The target is a VOC domain-containing protein, or possibly one domain of it: MTDSQPGDLRRTQTEIPADVADIPADPDMPPVRPGMFLLELVPVPVEDIDRAKAFYAALGFHPDVDVRPADGVRIVQFTPPGSACSIVLSEGVPSLDMPVGTLRGLHLVVSDIEQARATFIERGADVGPVEDLGGVFYAAFADPDGNTWTLQHMPWRT

The starting design is a 66-residue minibinder: MSEGIVILVAISRYNGYARLRIYIFEDNDLIAVLRFRSQREAVEQLEDLKEKFKDAEVEVVEYDSD

Predicted complex (target, then binder):
Amino acid sequence: MTDSQPGDLRRTQTEIPADVADIPADPDMPPVRPGMFLLELVPVPVEDIDRAKAFYAALGFHPDVDVRPADGVRIVQFTPPGSACSIVLSEGVPSLDMPVGTLRGLHLVVSDIEQARATFIERGADVGPVEDLGGVFYAAFADPDGNTWTLQHMPWRT
Amino acid sequence: MSEGIVILVAISRYNGYARLRIYIFEDNDLIAVLRFRSQREAVEQLEDLKEKFKDAEVEVVEYDSD
């Protein structure tokens, strides 16, 4: 059972509420077709899960879940807007246990590097300078535990 | 037989959409994250999982993420 604030969890039960069946499903889930294999979950190793949760939420990652299925076990999942791939922060989940802060070079593709950089800085990330590599633009940041991300802007995709 | 299985259904409500995911834990390890193209699929899969894992702990949680 989760130990969450009232604003994080509306109710707990054993059945899917009937009114949920009529709510449209998330449009950001593409079909899986022959020959595809989709990357949909990336574990991100963090020391302080509440601190990391606050960081990713502030940046605008969509919160999917924050649950404690057992004592000492917790997962917090986010999905970047528009992405079919999610990240998961965890505590006490053996298959997801990695040295804290060791992920490098996770990419977030954005439509405007200067706007995205300014927005992420406003939201609490320490985003480095924009680099121009032959008309493709990059800016790097790290989460509080040292996992690194790259904002990337490919002008031809907008 | 299904001892140590926890089935968590997470419902995240978001700007007129609901995102349902089913998380299956076995002995504290996350062994599956299920995604659905419709809420009806999620309801059907939950019922099927309950039948397959009759002793599993099942919990449905809702989030309002606006």

The site spreads across several parts of the target. A loop and helix present hydrophobic Ile16, Val20 and Ile23, followed by Asp26 and Met29. Strands supply Leu9 to Gln13, His62 to Val67, Ile75 and Gln77, with Pro69, Pro94 and Ser95 also within reach. The binder meets them with four strands and a helix.

Every structure and outcome here is a computer prediction, untested by experiment. Each variant is compared with the current lead, initially the starting design.

## Tyr63Phe

The binder's Tyr63, on strand 4, rests against the target's Asp8. Is Tyr63Phe a neutral change for predicted binding? Yes, roughly, so the lead stays. The ring now lies against the target's Val65, Asp66 and Val67, and the hydroxyl appears dispensable.

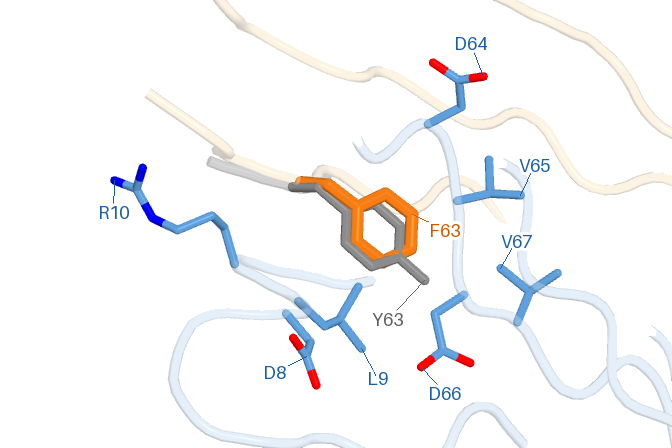
Tyr63Phe near the target's Asp8 and Val65 to Val67, with the old side chain gray, the new one orange and target residues blue. Here and below, any dashes link polar atoms that lie close in one sampled model; the text follows the consensus of the predictions, so the two can differ.

## Asn28Ser/Arg37Val

In the binder's loops, Asn28 touches the target's Val73 and Arg37 its Met29. Would Asn28Ser/Arg37Val help or hurt the modelled interaction? Neither, really, and it is not kept. Ser28 only grazes the target around Val73, while Val37 still meets Met29, a contact that apparently needs no charge.

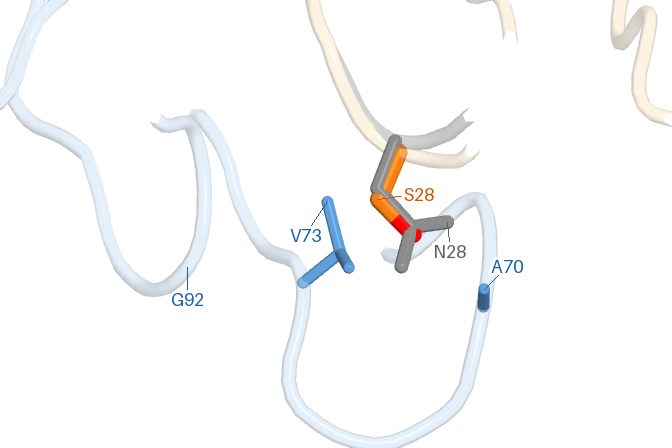
Asn28Ser beside the target's Ala70, Val73 and Gly92.

## Ala18Glu

The binder's Ala18, on strand 2, contacts the target's Ile23 and forms a backbone hydrogen bond with its Pro24. Can you order Ala18Glu without expecting to lose binding? Yes, predicted binding improves, and this becomes the current lead. Glu18 itself only brushes those residues, but the binder's Arg21 and Arg35 gain salt bridges to the target's Asp26. The benefit may therefore be indirect.

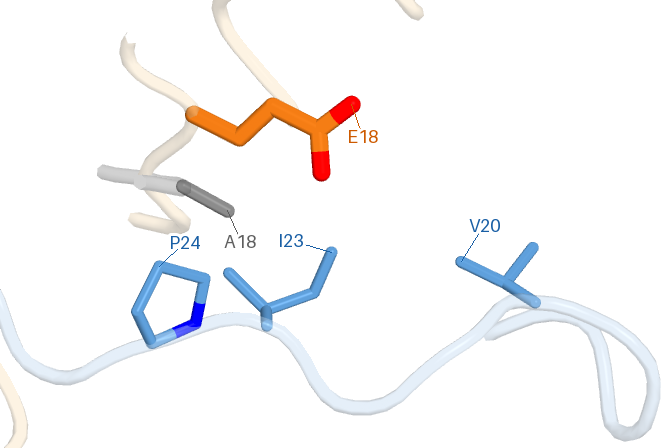
Ala18Glu with the target's Val20, Ile23 and Pro24.

## Arg21Phe/Phe36Leu

On strand 2, the binder's Arg21 forms salt bridges with the target's Asp26 and Asp64; on strand 3, Phe36 bonds backbone to backbone with that Asp26. Is Arg21Phe/Phe36Leu predicted to bind less well than the current lead? No, it does better, and both mutations are carried forward. Phe21 lies against the target's Asp64, and Leu36 skims its Met29. Losing those polar bonds is evidently affordable, though neither mutation can be credited alone.

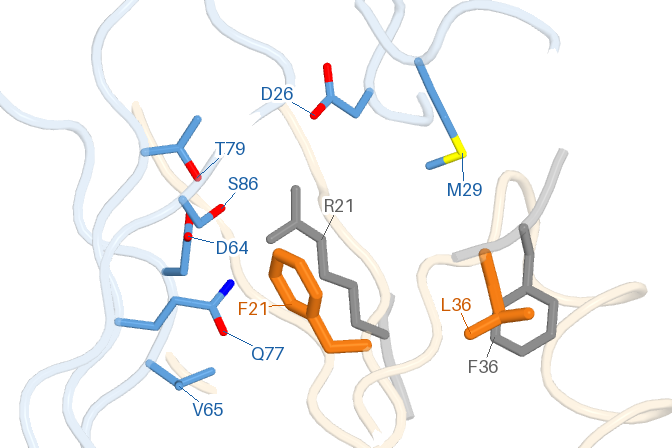
Arg21Phe/Phe36Leu among the target's Asp26, Met29, Asp64 and Gln77.

## Phe25Trp/Leu46Val

The binder's Phe25, on strand 2, sits against the target's Pro69 and Ile75, and Leu46, in the helix, against its Ile16. Does Phe25Trp/Leu46Val weaken predicted binding? Yes, so it is dropped. Trp25 additionally reaches the target's Val73 and Val93, but Val46 hardly reaches Ile16. The shorter side chain may loosen hydrophobic packing, or the larger ring may displace its neighbors.

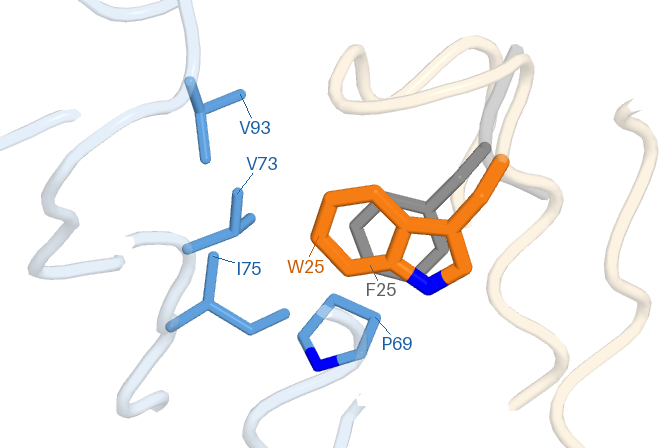
Phe25Trp with the target's Pro69, Val73, Ile75 and Val93.

## Glu47Asp

Glu47, in the binder's helix, has no consistent target contact in the current lead. Suppose Glu47Asp were present: would the predicted binding be poorer? No, about the same, and the lead stands. Asp47 makes no lasting contact either, so shortening this acid probably matters little.

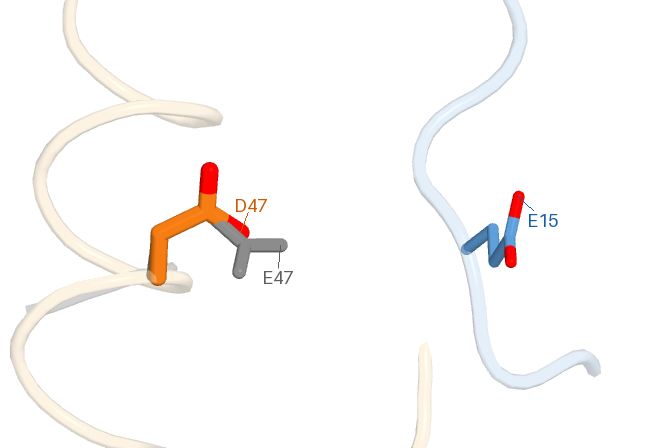
Glu47Asp near the target's Glu15.

## Leu20Ala

The binder's Leu20, on strand 2, only grazes the target's Val20. Is Leu20Ala neutral for predicted binding? No, it is detrimental and is discarded. Ala20 has no stable target contact, and the binder's Ile11 and Gln39 lose the target's Val20 and Ala21, respectively. Leucine's bulk may hold these other side chains in place.

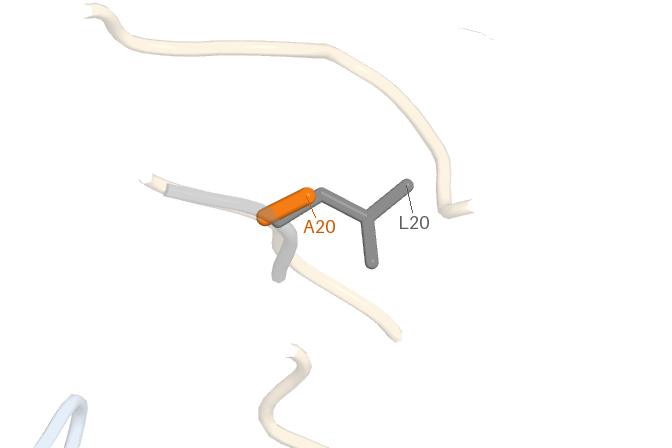
Leu20Ala, with the old binder laid onto the new pose and no target residue close enough to draw.

## Arg19Leu

The binder's Arg19, on strand 2, forms salt bridges with the target's Asp26 and Asp64. Would Arg19Leu help or hurt in the model? It hurts badly, and arginine stays. Leu19 merely brushes the target's Asp64. A hydrocarbon side chain cannot balance these acids, which probably explains the large loss.

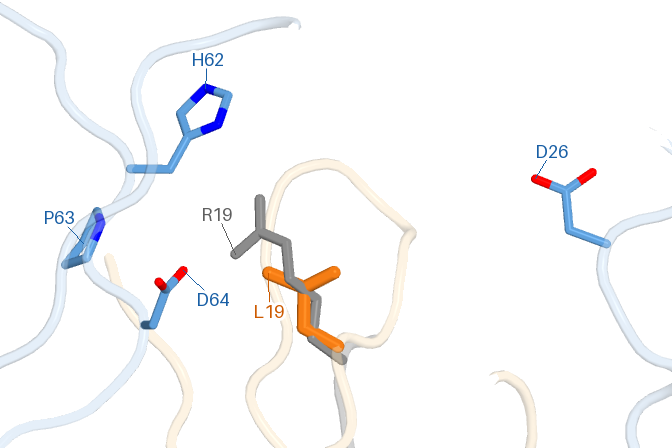
Arg19Leu with the target's Asp26, His62, Pro63 and Asp64.

## Arg37Lys/Glu59Gln

The binder's Arg37 touches the target's Met29, and Glu59, on strand 4, its Thr12. Could you order Arg37Lys/Glu59Gln and expect binding to hold? Yes, it is predicted to improve, making this the current lead. Lys37 keeps the same contact, while Gln59 meets the target's Pro69 and hydrogen-bonds to its backbone. An amide can donate a hydrogen bond where a carboxylate cannot, a plausible advantage, although the mutations come together.

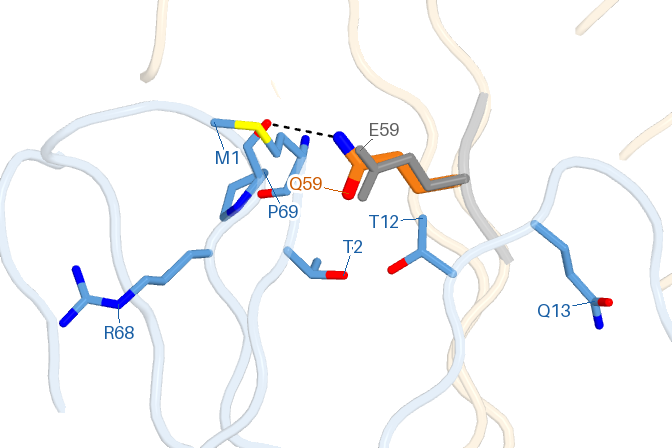
Glu59Gln with the target's Thr12, Gln13, Arg68 and Pro69.

## Glu18Asp/Asp64Asn

The binder's Glu18 now contacts the target's Ile23 and pairs backbones with its Asp26. On strand 4, the binder's Asp64 skims the target's Gly7 to Leu9. Does Glu18Asp/Asp64Asn bind less well in the model? No, about as well, and the lead is unchanged. Asp18 retains the Ile23 contact without the backbone bond, and Asn64 has no regular partner. Either acid seems acceptable at position 18.

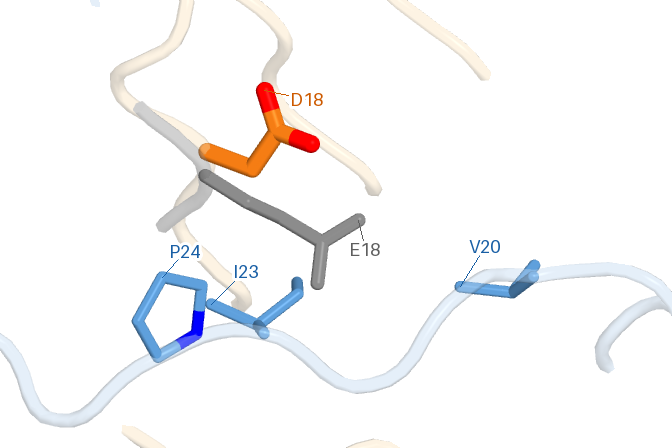
Glu18Asp beside the target's Val20, Ile23 and Pro24.

## Glu18Leu

The binder's Glu18 lies against the target's hydrophobic Ile23. Does Glu18Leu make for a weaker predicted binder? Yes, far weaker, so glutamate stays. Yet Leu18 touches the target's Val20 and Ile23 and forms backbone bonds with its Pro24 and Asp26. These contacts do not explain the loss; the position may simply favor an acid.

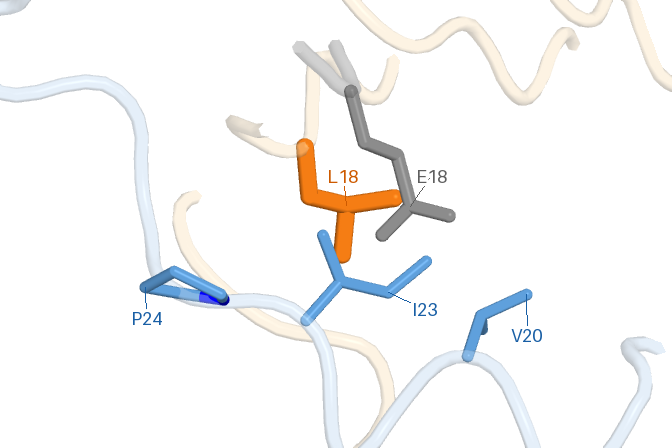
Glu18Leu beside the target's Val20, Ile23 and Pro24.

## Glu18Leu/Arg35Lys

The binder's Glu18 meets the target's Ile23 and Asp26, while Arg35, on strand 3, rests on its Glu40. Suppose Glu18Leu/Arg35Lys were present: would modelled binding be poorer? Yes, and the pair is dropped. Leu18 again touches the target's Val20 and Ile23. Lys35 contacts the target's Met29, forms a salt bridge with its Glu40 and bonds to its Ala84 backbone. The loss is smaller than with Glu18Leu alone, suggesting that lysine partly compensates.

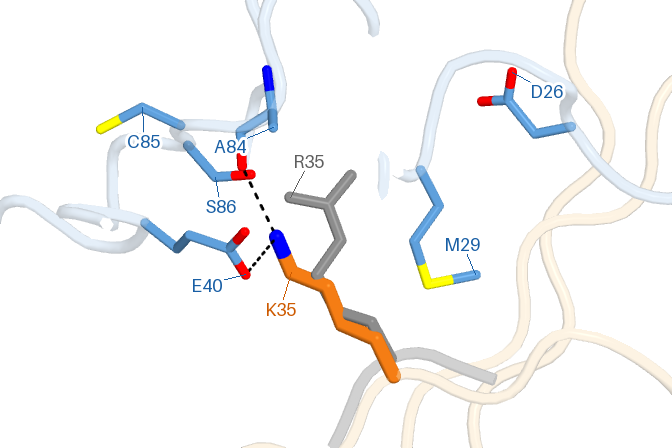
Arg35Lys among the target's Asp26, Met29, Glu40 and Ala84.

## Asp29Lys/Gln59Glu

The binder's Asp29, on strand 3, touches the target's Pro94 and hydrogen-bonds to its Ser95, while Gln59 bonds to its Pro69. Is Asp29Lys/Gln59Glu predicted to be neutral? No, it is detrimental and is set aside. Lys29 stays in contact but loses the hydrogen bonds, and Glu59 leaves Pro69, only grazing the target's Gln13 and Arg68. Either loss could be responsible.

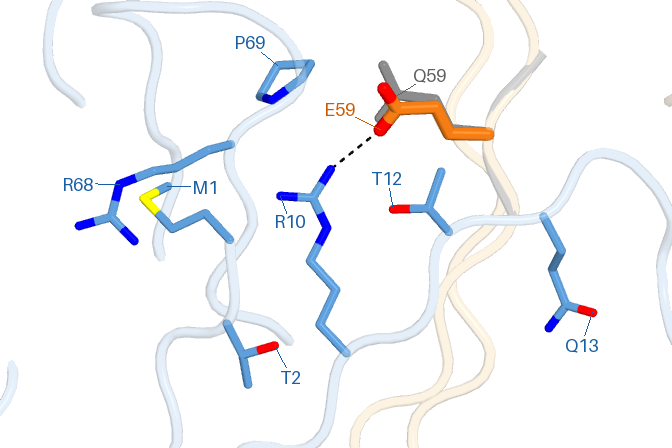
Gln59Glu with the target's Thr12, Gln13, Arg68 and Pro69.

## Glu18Met/Glu62Asp

The binder's Glu18 pairs backbones with the target's Asp26, and Glu62, on strand 4, with its Arg11. Would Glu18Met/Glu62Asp help or hurt predicted binding? It hurts, and the lead remains. Met18 spreads over the target's Val20, Ile23 and Ala25, while Asp62 loses the Arg11 bond. This fits a dislike of hydrophobic residues at position 18, though disrupted strand pairing could also account for it.

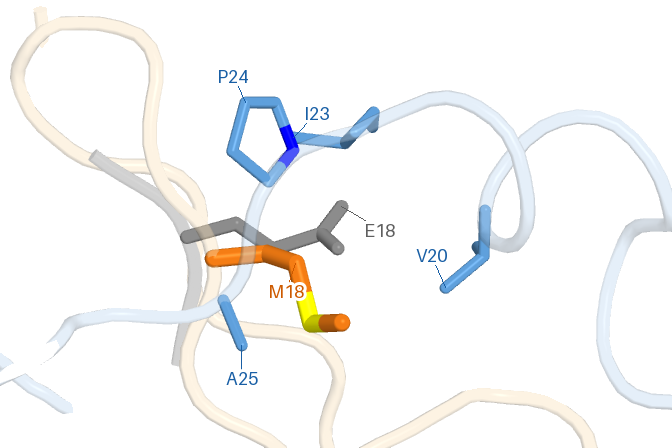
Glu18Met with the target's Val20, Ile23, Pro24 and Ala25.

## Leu20Gln/Leu36Tyr

The binder's Leu20 and Leu36 lightly touch the target's Val20 and Met29, respectively. Can you order Leu20Gln/Leu36Tyr without expecting a loss? No, predicted binding drops, so both leucines stay. Gln20 makes no persistent target contact, and Tyr36 still only skims Met29. Together with Leu20Ala, this suggests that position 20 needs hydrophobic bulk, although tyrosine may contribute.

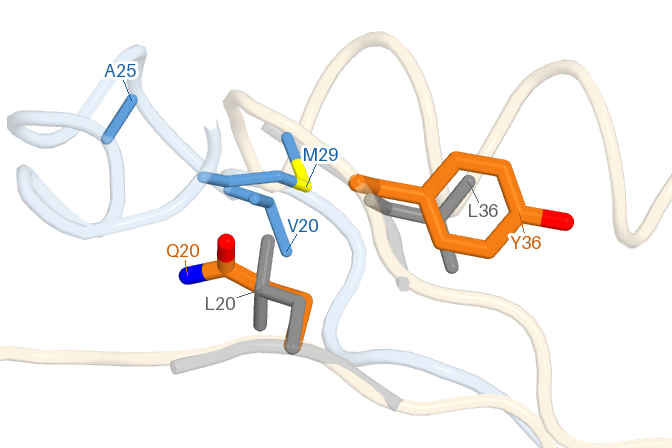
Leu20Gln/Leu36Tyr near the target's Val20, Ala25 and Met29.

## Gln39Val/Glu62Leu

Gln39, in the binder's helix, contacts the target's Ile16, Val20 and Ala21 and bonds to its Pro17 backbone. The binder's Glu62 pairs with the target's Arg11. Is Gln39Val/Glu62Leu predicted to bind less well than the current lead? Yes, and it is not kept. Val39 retains only the target's Val20, and Leu62 loses steady contact. Valine lacks glutamine's reach and amide, but either mutation may carry the cost.

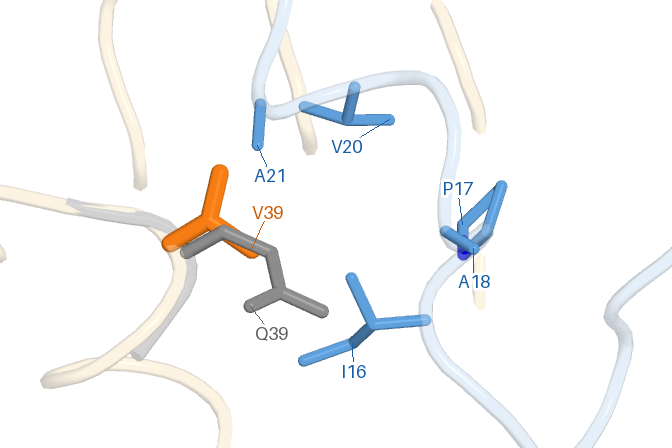
Gln39Val with the target's Ile16, Pro17, Val20 and Ala21.

## What the target favors

The best design carries Ala18Glu/Arg21Phe/Phe36Leu/Arg37Lys/Glu59Gln: MSEGIVILVAISRYNGYERLFIYIFEDNDLIAVLRLKSQREAVEQLEDLKEKFKDAEVQVVEYDSD

It is predicted to bind far better than the starting design, with a confidently modelled interface.

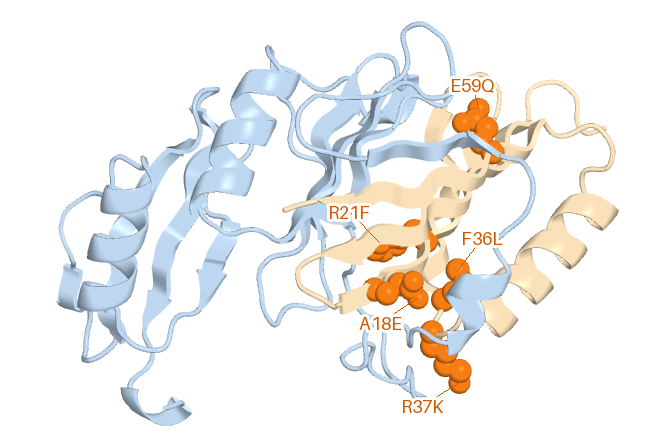
The final complex, with the target pale blue, the binder pale orange and side chains that differ from the start as orange spheres.

On the binder, the predictions most clearly favor arginine at 19, facing the target's Asp26 and Asp64, an acid at 18, and leucine's bulk at 20. The binder's Val9, Ile11, Val43 and Leu46 cover the target's Ile16 and Val20, while its Tyr23 and Phe25 supply aromatic rings around the target's Ile75.

Evidence from paired mutations is less certain, but favors keeping the binder's hydrogen-bonding Asp29, Gln39 and Gln59, directed at the target's Ser95, Pro17 and Pro69, and its Glu62, whose backbone pairs with the target's Arg11. The binder's Phe21 and Leu36 are favored together, while its positions 28, 37, 47, 63 and 64 appear to tolerate the substitutions tried.

Above all, the predictions argue against hydrophobic replacements for the binder's Glu18 or Arg19, against trimming its Leu20, and against assuming that added contacts make a better design.